The target is thiamine biosynthesis protein ThiS from Ruminobacter.

Target sequence: MIVFVNDEKVETSASSLEELLSGLQGLPEYYSVAVNDEIVPRGTYASCVLKENDCITVFAFMQGG

Starting antibody Fv, with each chain numbered sequentially: VH: QVQLVQSGAEVKKPGASVKVSCKAFGYTSIGYLIHWVRQAPGQGLEWVGWISMHRGSTNYAQKFQGRVTMTRDTSISTAYMELSRLRSDDTAVYYCARRGPGMIALAIWGQGTMVTVSS VL: DIQMTQSPSSVSASVGDRVTIACRASESIDFFLNWYQQRPGKAPQLLIYAASNLQSGVPSRFSGSGSGTDFTLTINSLQPEDFATYYCQQLITAPTTFGGGTKLEIK

Computed backbone of the complex, before any changes:
């Protein structure tokens, strides 16, 4: 299926958010995830079912500016 | 470089409909959501809903369910918000906005479209 | 729905002053709290995201703090361009909600 990760098109065979994230490269050690602009609680990634063309935002754990 | 440009001001009578457009410039992908937020004169910000540019799926605030319809045309990178059965308290500036890359905040806003509903 | 309560609703201050604006969420939003500045007649502009991160181009006199339900925006050494209305916002879940705003006026 096709999803969008940080505005970039990603083709994946993953069915859950956890599966998708485990296959991504370059992720920071600590991060948060939103699906369609709603935060996904960290303990629920495996139960988060991906849908075709989901918009996924992966962003680093808070850093001071 | 990345911009949202909205259609011009509208004056409508009660009972009419209005359709506001929001065109994206400087984007190479449609993998984002467009949020619509309105602001009545002298009032705060009120979320209307969002549309997924690629999926076309929508999420509307309960207050607008049944009166708002959001659509998009991916070929011209444009989102639309239509509000029907207008009443005087729908008078507001309507903004489109989107999340910034890699953040959970609305970093990019259109200039706003004033919709005036008067008899 | 998550309600956002902002205080004060307005504040009068002089150039050079330090101002603190509070925002409270009706339930925990962790650190997913954003601040926006709105000048009269203009669209809101993102100021701070995720409670404490300054948006690119925002002067360092602005700072944000807090987590859970209680958040603060602080402006050190007010400048003339800082007289505007400030909104907090949660974007953790729909419907995304904004605080009622704090209008910062010149004394």
């Amino acid at each position: 299926m096709i999803v969008f990760v940080n505005d970039e098109k990603v083709e994946t065979s993953a069915s859950s958010l956890e599966e998708l994230l485990s296959g991504l490269q370059g992720l920071p050690e600590y991060y948060s995830v939103a699906v369609n602009d709603e935060i996904v609680p960290r303990g629920t990634y495996a139960s988060c079912v991906l849908k075709e063309n989901d918009c996924i935002t992966v962003f680093a754990f808070m850093q001071g500016g | 470089q990345v911009q949202l440009v909205q259609s011009g001001a509208e004056v409508k009578k009660p009972g009419a409909s209005v359709k506001v457009s929001c065109k994206a410039f400087g984007y190479t992908s449609i993998g984002y959501l467009i949020h619509w937020v309105r602001q009545a004169p002298g009032q705060g910000l009120e979320w209307v809903g969002w549309i997924s540019m690629h999926r076309g799926s929508t999420n509307y605030a309960q207050k607008f369910q049944g009166r708002v319809t959001m659509t998009r045309d991916t070929s011209i990178s444009t989102a639309y918000m239509e509000l029907s059965r207008l009443r005087s308290d729908d008078t507001a500036v309507y903004y489109c906005a989107r999340r910034g890359p890699g953040m959970i905040a609305l970093a990019i806003w259109g200039q706003g479209t004033m919709v005036t509903v008067s008899s | 729905d998550i309600q956002m309560t902002q205080s004060p609703s307005s504040v009068s201050a002089s150039v050079g002053d330090r101002v603190t604006i509070a925002c409270r969420a009706s339930e925990s939003i962790d650190f997913f709290l954003n601040w926006y500045q709105q000048r009269p007649g203009k669209a809101p502009q993102l100021l701070i995201y995720a409670a404490s991160n300054l948006q690119s181009g925002v002067p360092s006199r602005f700072s944000g703090s807090g987590s859970g339900t209680d958040f603060t925006l602080t402006i050190n050494s007010l400048q003339p361009e800082d007289f505007a209305t400030y909104y907090c916002q949660q974007l953790i879940t729909a419907p995304t909600t904004f605080g009622g705003g704090t209008k910062l006026e010149i004394k």

Every structure and mutation effect described here comes from computational prediction, and none has been measured.

Round 1 pairs heavy-chain I104W with light-chain F31A, and predicted binding is reduced. In the starting design, heavy-chain Ile104 lies against target Phe59, while light-chain Phe31 covers target Phe61 and Met62. The variant cannot be placed reliably, so its contacts are unknown. Tryptophan may crowd this hydrophobic patch, or alanine may leave it exposed. The starting design remains the template.

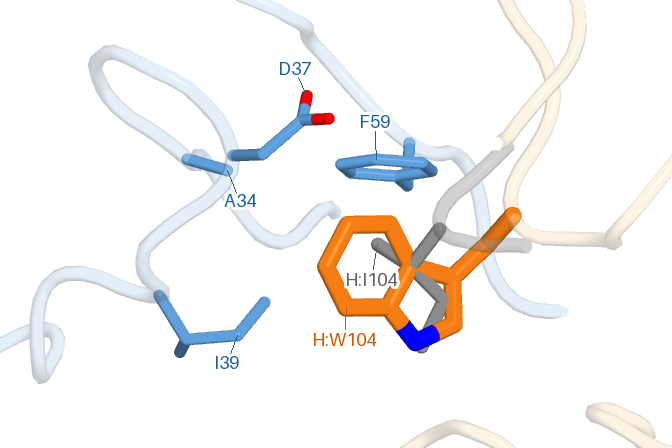
Heavy-chain I104W beside target Ala34, Asp37, Ile39 and Phe59, with the old side chain in gray, the new one in orange and target residues in blue. The close-ups each come from a single predicted structure, whose polar contacts are dashed; the description keeps to bonds found in a majority of the models.

With heavy-chain R99T and light-chain A94R in round 2, the modelled interaction gets weaker. The template has a salt bridge from heavy-chain Arg99 to target Asp37 and a hydrogen bond from the backbone of light-chain Ala94 to target Glu38. Threonine cannot supply that salt bridge, which is a plausible cost, but the variant's position is again too uncertain to interpret. Neither mutation is kept.

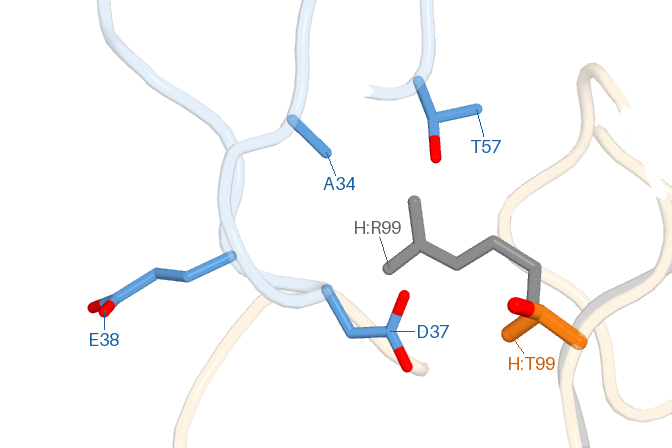
Heavy-chain R99T with target Ala34, Asp37, Glu38 and Thr57.

Round 3 combines heavy-chain S57D with light-chain L91Y, and predicted binding is greatly improved. Light-chain Leu91 only grazes target Asp37 and Ile39, whereas the tyrosine rests firmly against Ile39. Light-chain Ile92 and Ala94 give up their holds on target Ile39 and Glu38, but heavy-chain Asn59 gains a hydrogen bond to Glu38, and light-chain Tyr49 and Ala50 meet target Phe61. Heavy-chain position 57 makes no consistent contact before or after. The broader aromatic side chain is therefore the likelier explanation, although the pair is not separated. Both mutations enter the template.

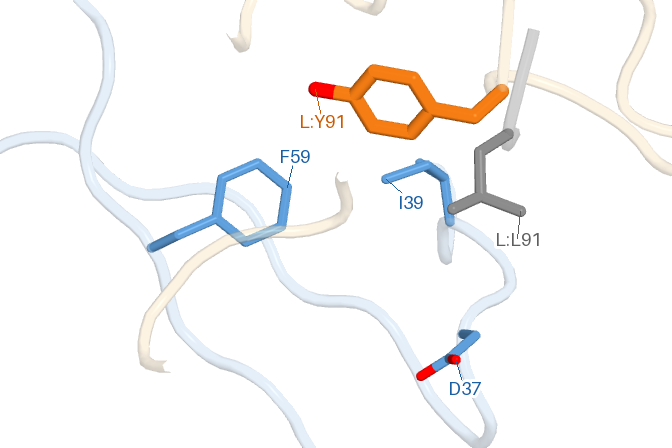
Light-chain L91Y with target Asp37, Ile39 and Phe59.

Heavy-chain L33T and light-chain F31E reduce predicted binding in round 4. Heavy-chain Leu33 spans target Asn36, Asp37 and Cys55, while threonine reaches only Asp37, to which it hydrogen-bonds. Light-chain Glu31 still touches target Phe61, but offers a charged group where there was an aromatic ring. Less nonpolar coverage at either site could outweigh the new bond, and the template stands.

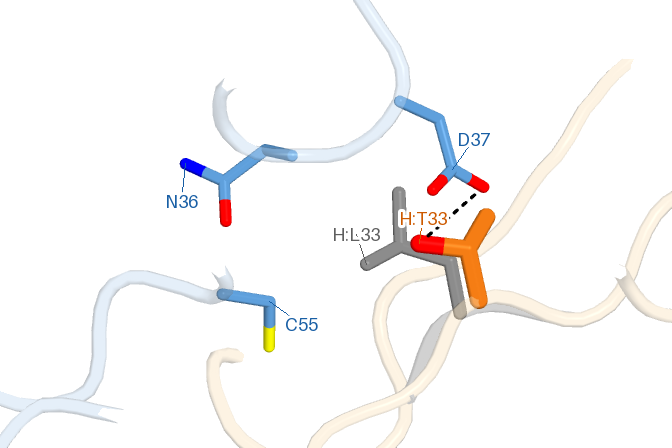
Heavy-chain L33T with target Asn36, Asp37 and Cys55.

In round 5, heavy-chain L33Q and light-chain F31I give a weaker modelled interaction. The glutamine keeps contact with target Asn36 and Asp37 and hydrogen-bonds to the latter, but misses Cys55. The isoleucine stays against target Phe61, although light-chain Tyr49 loses that contact, as it does in round 4. An aromatic residue at light-chain position 31 may help organize this patch. Both mutations are dropped.

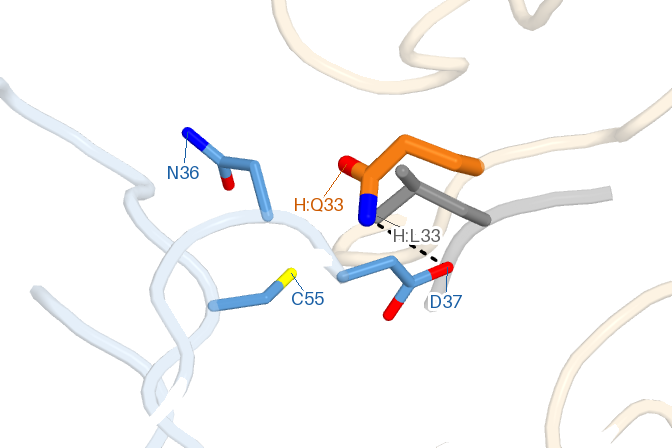
Heavy-chain L33Q beside target Asn36, Asp37 and Cys55.

Round 6 introduces heavy-chain L33N/N59H, and the modelled interaction gets stronger. Heavy-chain Asn33 lacks leucine's contact with target Cys55, but hydrogen-bonds to the backbone of target Asn36 and stays against Asp37. Heavy-chain His59 preserves the hydrogen bond to target Glu38 and adds close contact with it. Heavy-chain Tyr32 and His54 also gain hydrogen bonds, to target Asp7 and the Asn53 backbone respectively. Either mutation could suit these polar loops, and both pass into the template.

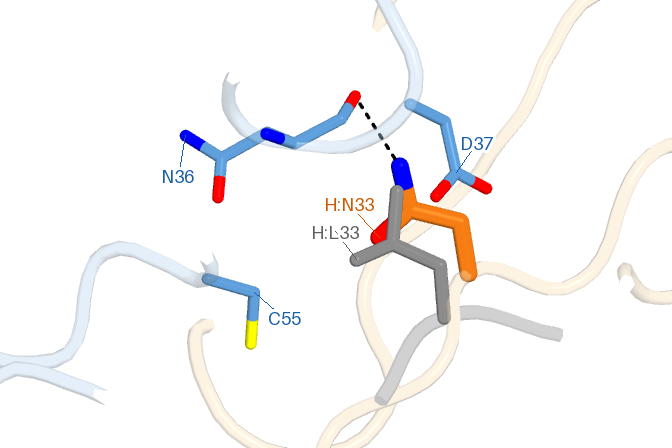
Heavy-chain L33N with target Asn36, Asp37 and Cys55.

Heavy-chain N33L/H54A follows in round 7, and predicted binding is improved. The returning leucine again spans target Asn36, Asp37 and Cys55. Heavy-chain Ala54 gives up histidine's hydrogen bond to the target Asn53 backbone but fits against both Phe4 and Asn53. Its neighbor, heavy-chain Arg55, now reaches target Lys51 and the Glu52 backbone, perhaps because alanine leaves more room, while heavy-chain Ile30 and Tyr32 release target Asp7. This variant becomes the template. It differs from the round 3 design only by heavy-chain H54A/N59H, so that pair is favorable without any change at position 33.

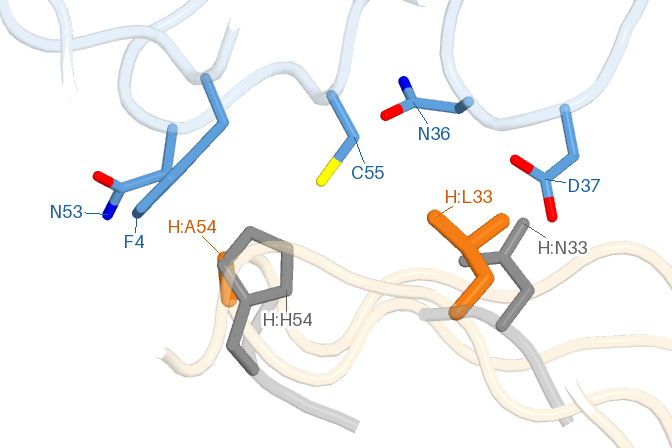
Heavy-chain N33L/H54A with target Phe4, Asn36, Asp37, Asn53 and Cys55.

Round 8 tests heavy-chain I30T/R55S and leaves predicted binding essentially unchanged. Heavy-chain position 30 only skims target Phe4 with either residue. Serine gives up the arginine's salt bridge to target Asp54 and its bond to the Glu52 backbone. However, it also removes a positive charge from beside target Lys51, which now pairs with heavy-chain Asp57. These effects may cancel, and the template is retained.

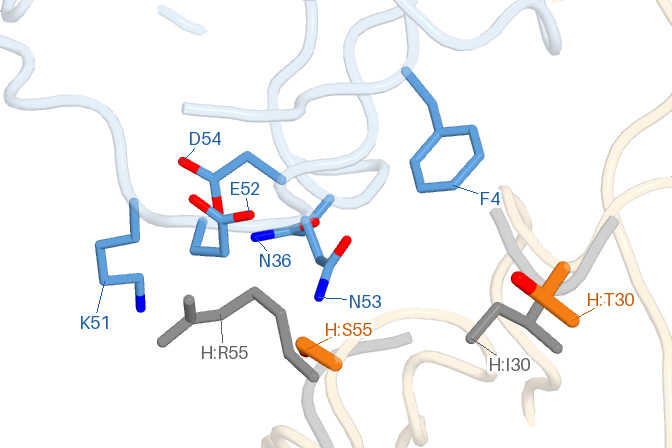
Heavy-chain I30T/R55S with target Phe4, Asn36 and Lys51 through Asp54.

In round 9, heavy-chain R98Q and light-chain A94D make the modelled interaction much weaker. Glutamine loses the arginine's salt bridge to target Asp7 and finds no steady partner. Light-chain Asp94 puts a negative charge beside target Glu38, and heavy-chain Trp50 loses its hydrogen bond and contact with that glutamate. Both mutations make the binder more negative opposite acidic loops, so either may contribute. Neither is carried forward.

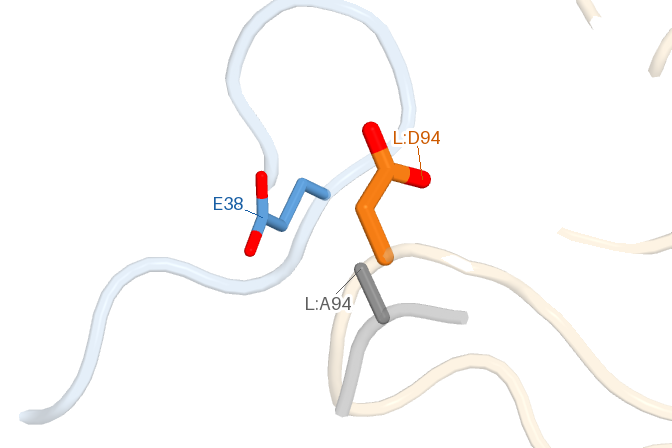
Light-chain A94D beside target Glu38.

Round 10 brings together heavy-chain L33A and light-chain F32Y, and predicted binding is sharply reduced. Alanine retains only a faint touch on target Asp37, leaving Asn36 and Cys55, and heavy-chain Trp50 again disengages from target Glu38. Light-chain Tyr32 keeps the phenylalanine's contacts with target Ser32, Ile39 and Phe59 and adds a hydrogen bond to that serine. The contacts point toward the missing leucine, though a cost of burying the hydroxyl cannot be excluded. The template stays.

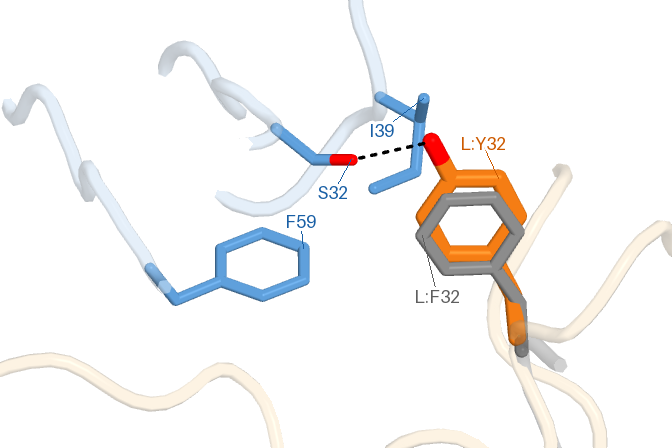
Light-chain F32Y with target Ser32, Ile39 and Phe59.

Heavy-chain S29K/L33H, in round 11, weakens the modelled interaction markedly. Where serine only brushes target Phe4 and Asp7, lysine forms a salt bridge with target Glu8, and histidine touches the same residues as leucine. These direct contacts do not explain the drop. Heavy-chain Trp50, however, loses target Asn36 and Glu38, possibly because the rigid histidine ring disturbs the local fit. The pair is set aside.

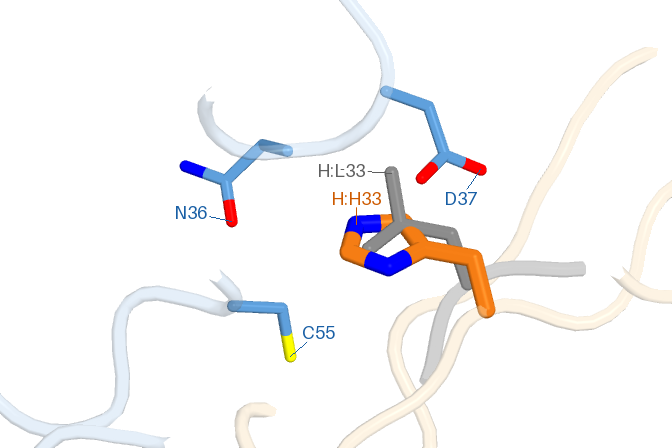
Heavy-chain L33H with target Asn36, Asp37 and Cys55.

For round 12, heavy-chain L33D accompanies light-chain Y91A, and predicted binding is greatly reduced. Aspartate replaces a neutral contact with a like charge next to target Asp37, while alanine scarcely reaches target Ile39, which the tyrosine covered. The binder shifts on the target, with heavy-chain Trp50 leaving target Glu38 and heavy-chain Arg55 engaging target Asn36. Repulsion and lost hydrophobic contact are both plausible causes, and the template is kept.

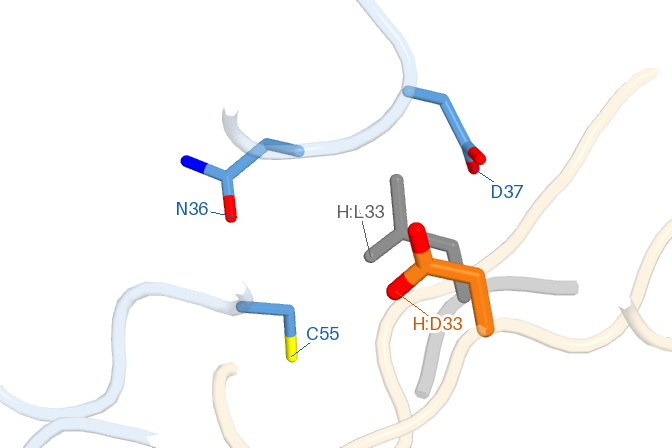
Heavy-chain L33D beside target Asn36, Asp37 and Cys55.

Round 13 makes heavy-chain G31L/R55L, with little change in the modelled interaction. Heavy-chain Leu31 settles against target Phe4 and Asp7, which glycine hardly reaches, while heavy-chain Leu55 keeps only target Asn53 among the arginine's partners. As in round 8, heavy-chain Asp57 pairs with target Lys51. Target Asp7 loses its salt bridge to heavy-chain Arg98 but gains a hydrogen bond from heavy-chain Tyr32, which may compensate. The mutations are not adopted.

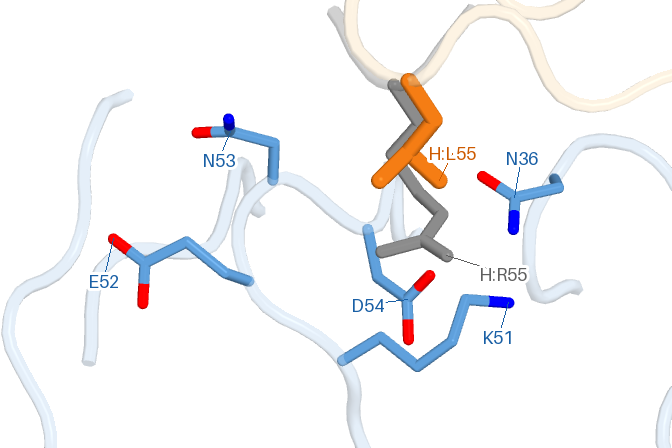
Heavy-chain R55L with target Asn36 and Lys51 through Asp54.

With heavy-chain G102N and light-chain N53M in round 14, predicted binding stays about level. Heavy-chain Asn102 hydrogen-bonds to target Asn6, where glycine has only glancing contacts with target Thr57, Phe59 and Phe61. Light-chain position 53 trades target Phe61 for Met62. Heavy-chain Trp50 sits less closely against target Glu38 but keeps its hydrogen bond. The exchanges appear to balance, so the template holds.

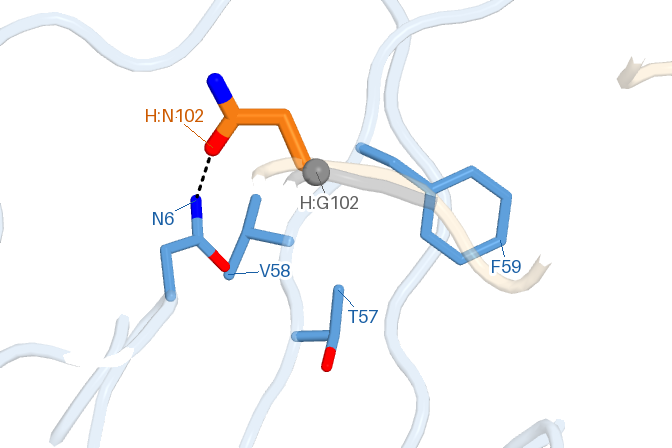
Heavy-chain G102N with target Asn6, Thr57, Val58 and Phe59.

Round 15 pairs heavy-chain Y32R with light-chain N53L, and the modelled interaction gets far weaker. Heavy-chain position 32 has only marginal contacts with either side chain, and light-chain Leu53 meets target Phe61 just as asparagine does, so the mutated sites explain little. Elsewhere, heavy-chain Arg98 loses its salt bridge to target Asp7, and heavy-chain Arg55 loosens against target Asp54. The added arginine may displace Arg98 without the compensation seen in round 13. Neither mutation is kept.

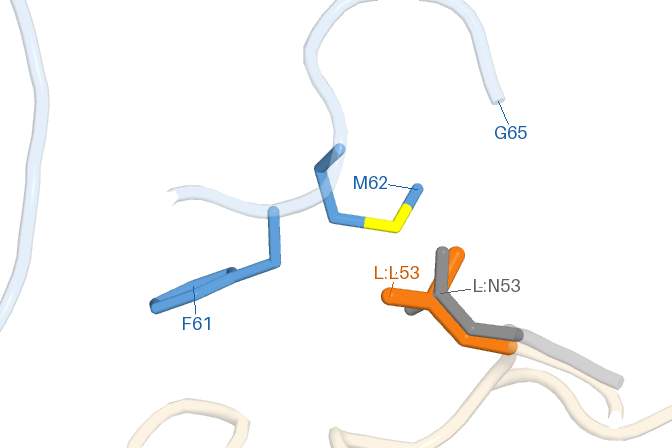
Light-chain N53L with target Phe61, Met62 and Gly65.

The best design overall is the round 7 template, carrying heavy-chain H54A/S57D/N59H and light-chain L91Y. Its predicted binding is greatly improved over the start, and its interface is modelled with confidence.

Final sequence: VH: QVQLVQSGAEVKKPGASVKVSCKAFGYTSIGYLIHWVRQAPGQGLEWVGWISMARGDTHYAQKFQGRVTMTRDTSISTAYMELSRLRSDDTAVYYCARRGPGMIALAIWGQGTMVTVSS VL: DIQMTQSPSSVSASVGDRVTIACRASESIDFFLNWYQQRPGKAPQLLIYAASNLQSGVPSRFSGSGSGTDFTLTINSLQPEDFATYYCQQYITAPTTFGGGTKLEIK

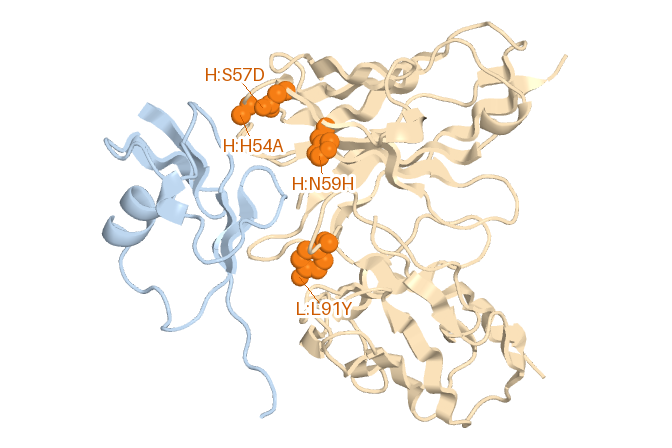
The whole final complex, with the target in pale blue, the binder in pale orange and side chains that differ from the start as orange spheres.

The predictions favor a binder that meets the target's acidic loops with positive charges and hydrogen-bond donors. Heavy-chain Arg98 and Arg99 pair with target Asp7, which also bonds to heavy-chain Tyr27. Heavy-chain Arg99 and His35 hold target Asp37, and heavy-chain Trp50 and His59 bond to target Glu38. Most of the large declines coincide with loss of that Trp50 bond.

On the hydrophobic patch, they favor aromatic and aliphatic coverage: light-chain Tyr91 and Phe32 on target Ile39, light-chain Phe32 and heavy-chain Ile104 on target Phe59, and light-chain Phe31 and Tyr49 around target Phe61. Leucine suits heavy-chain position 33, with asparagine a possible alternative, and a small residue fits heavy-chain position 54. Heavy-chain position 55 appears tolerant, at least with heavy-chain Asp57 available to meet target Lys51.

Because mutations come in pairs, the cautions about individual sites are inferences. The predictions argue against acidic residues facing target Asp37 or Glu38, removing heavy-chain Arg98 or Arg99, and shrinking the side chains at light-chain positions 31 and 91. They also disfavor the variants with alanine, histidine, threonine or glutamine at heavy-chain position 33, tryptophan at 104 or arginine at 32. A new hydrogen bond or salt bridge does not ensure better predicted binding when established contacts are lost along with it.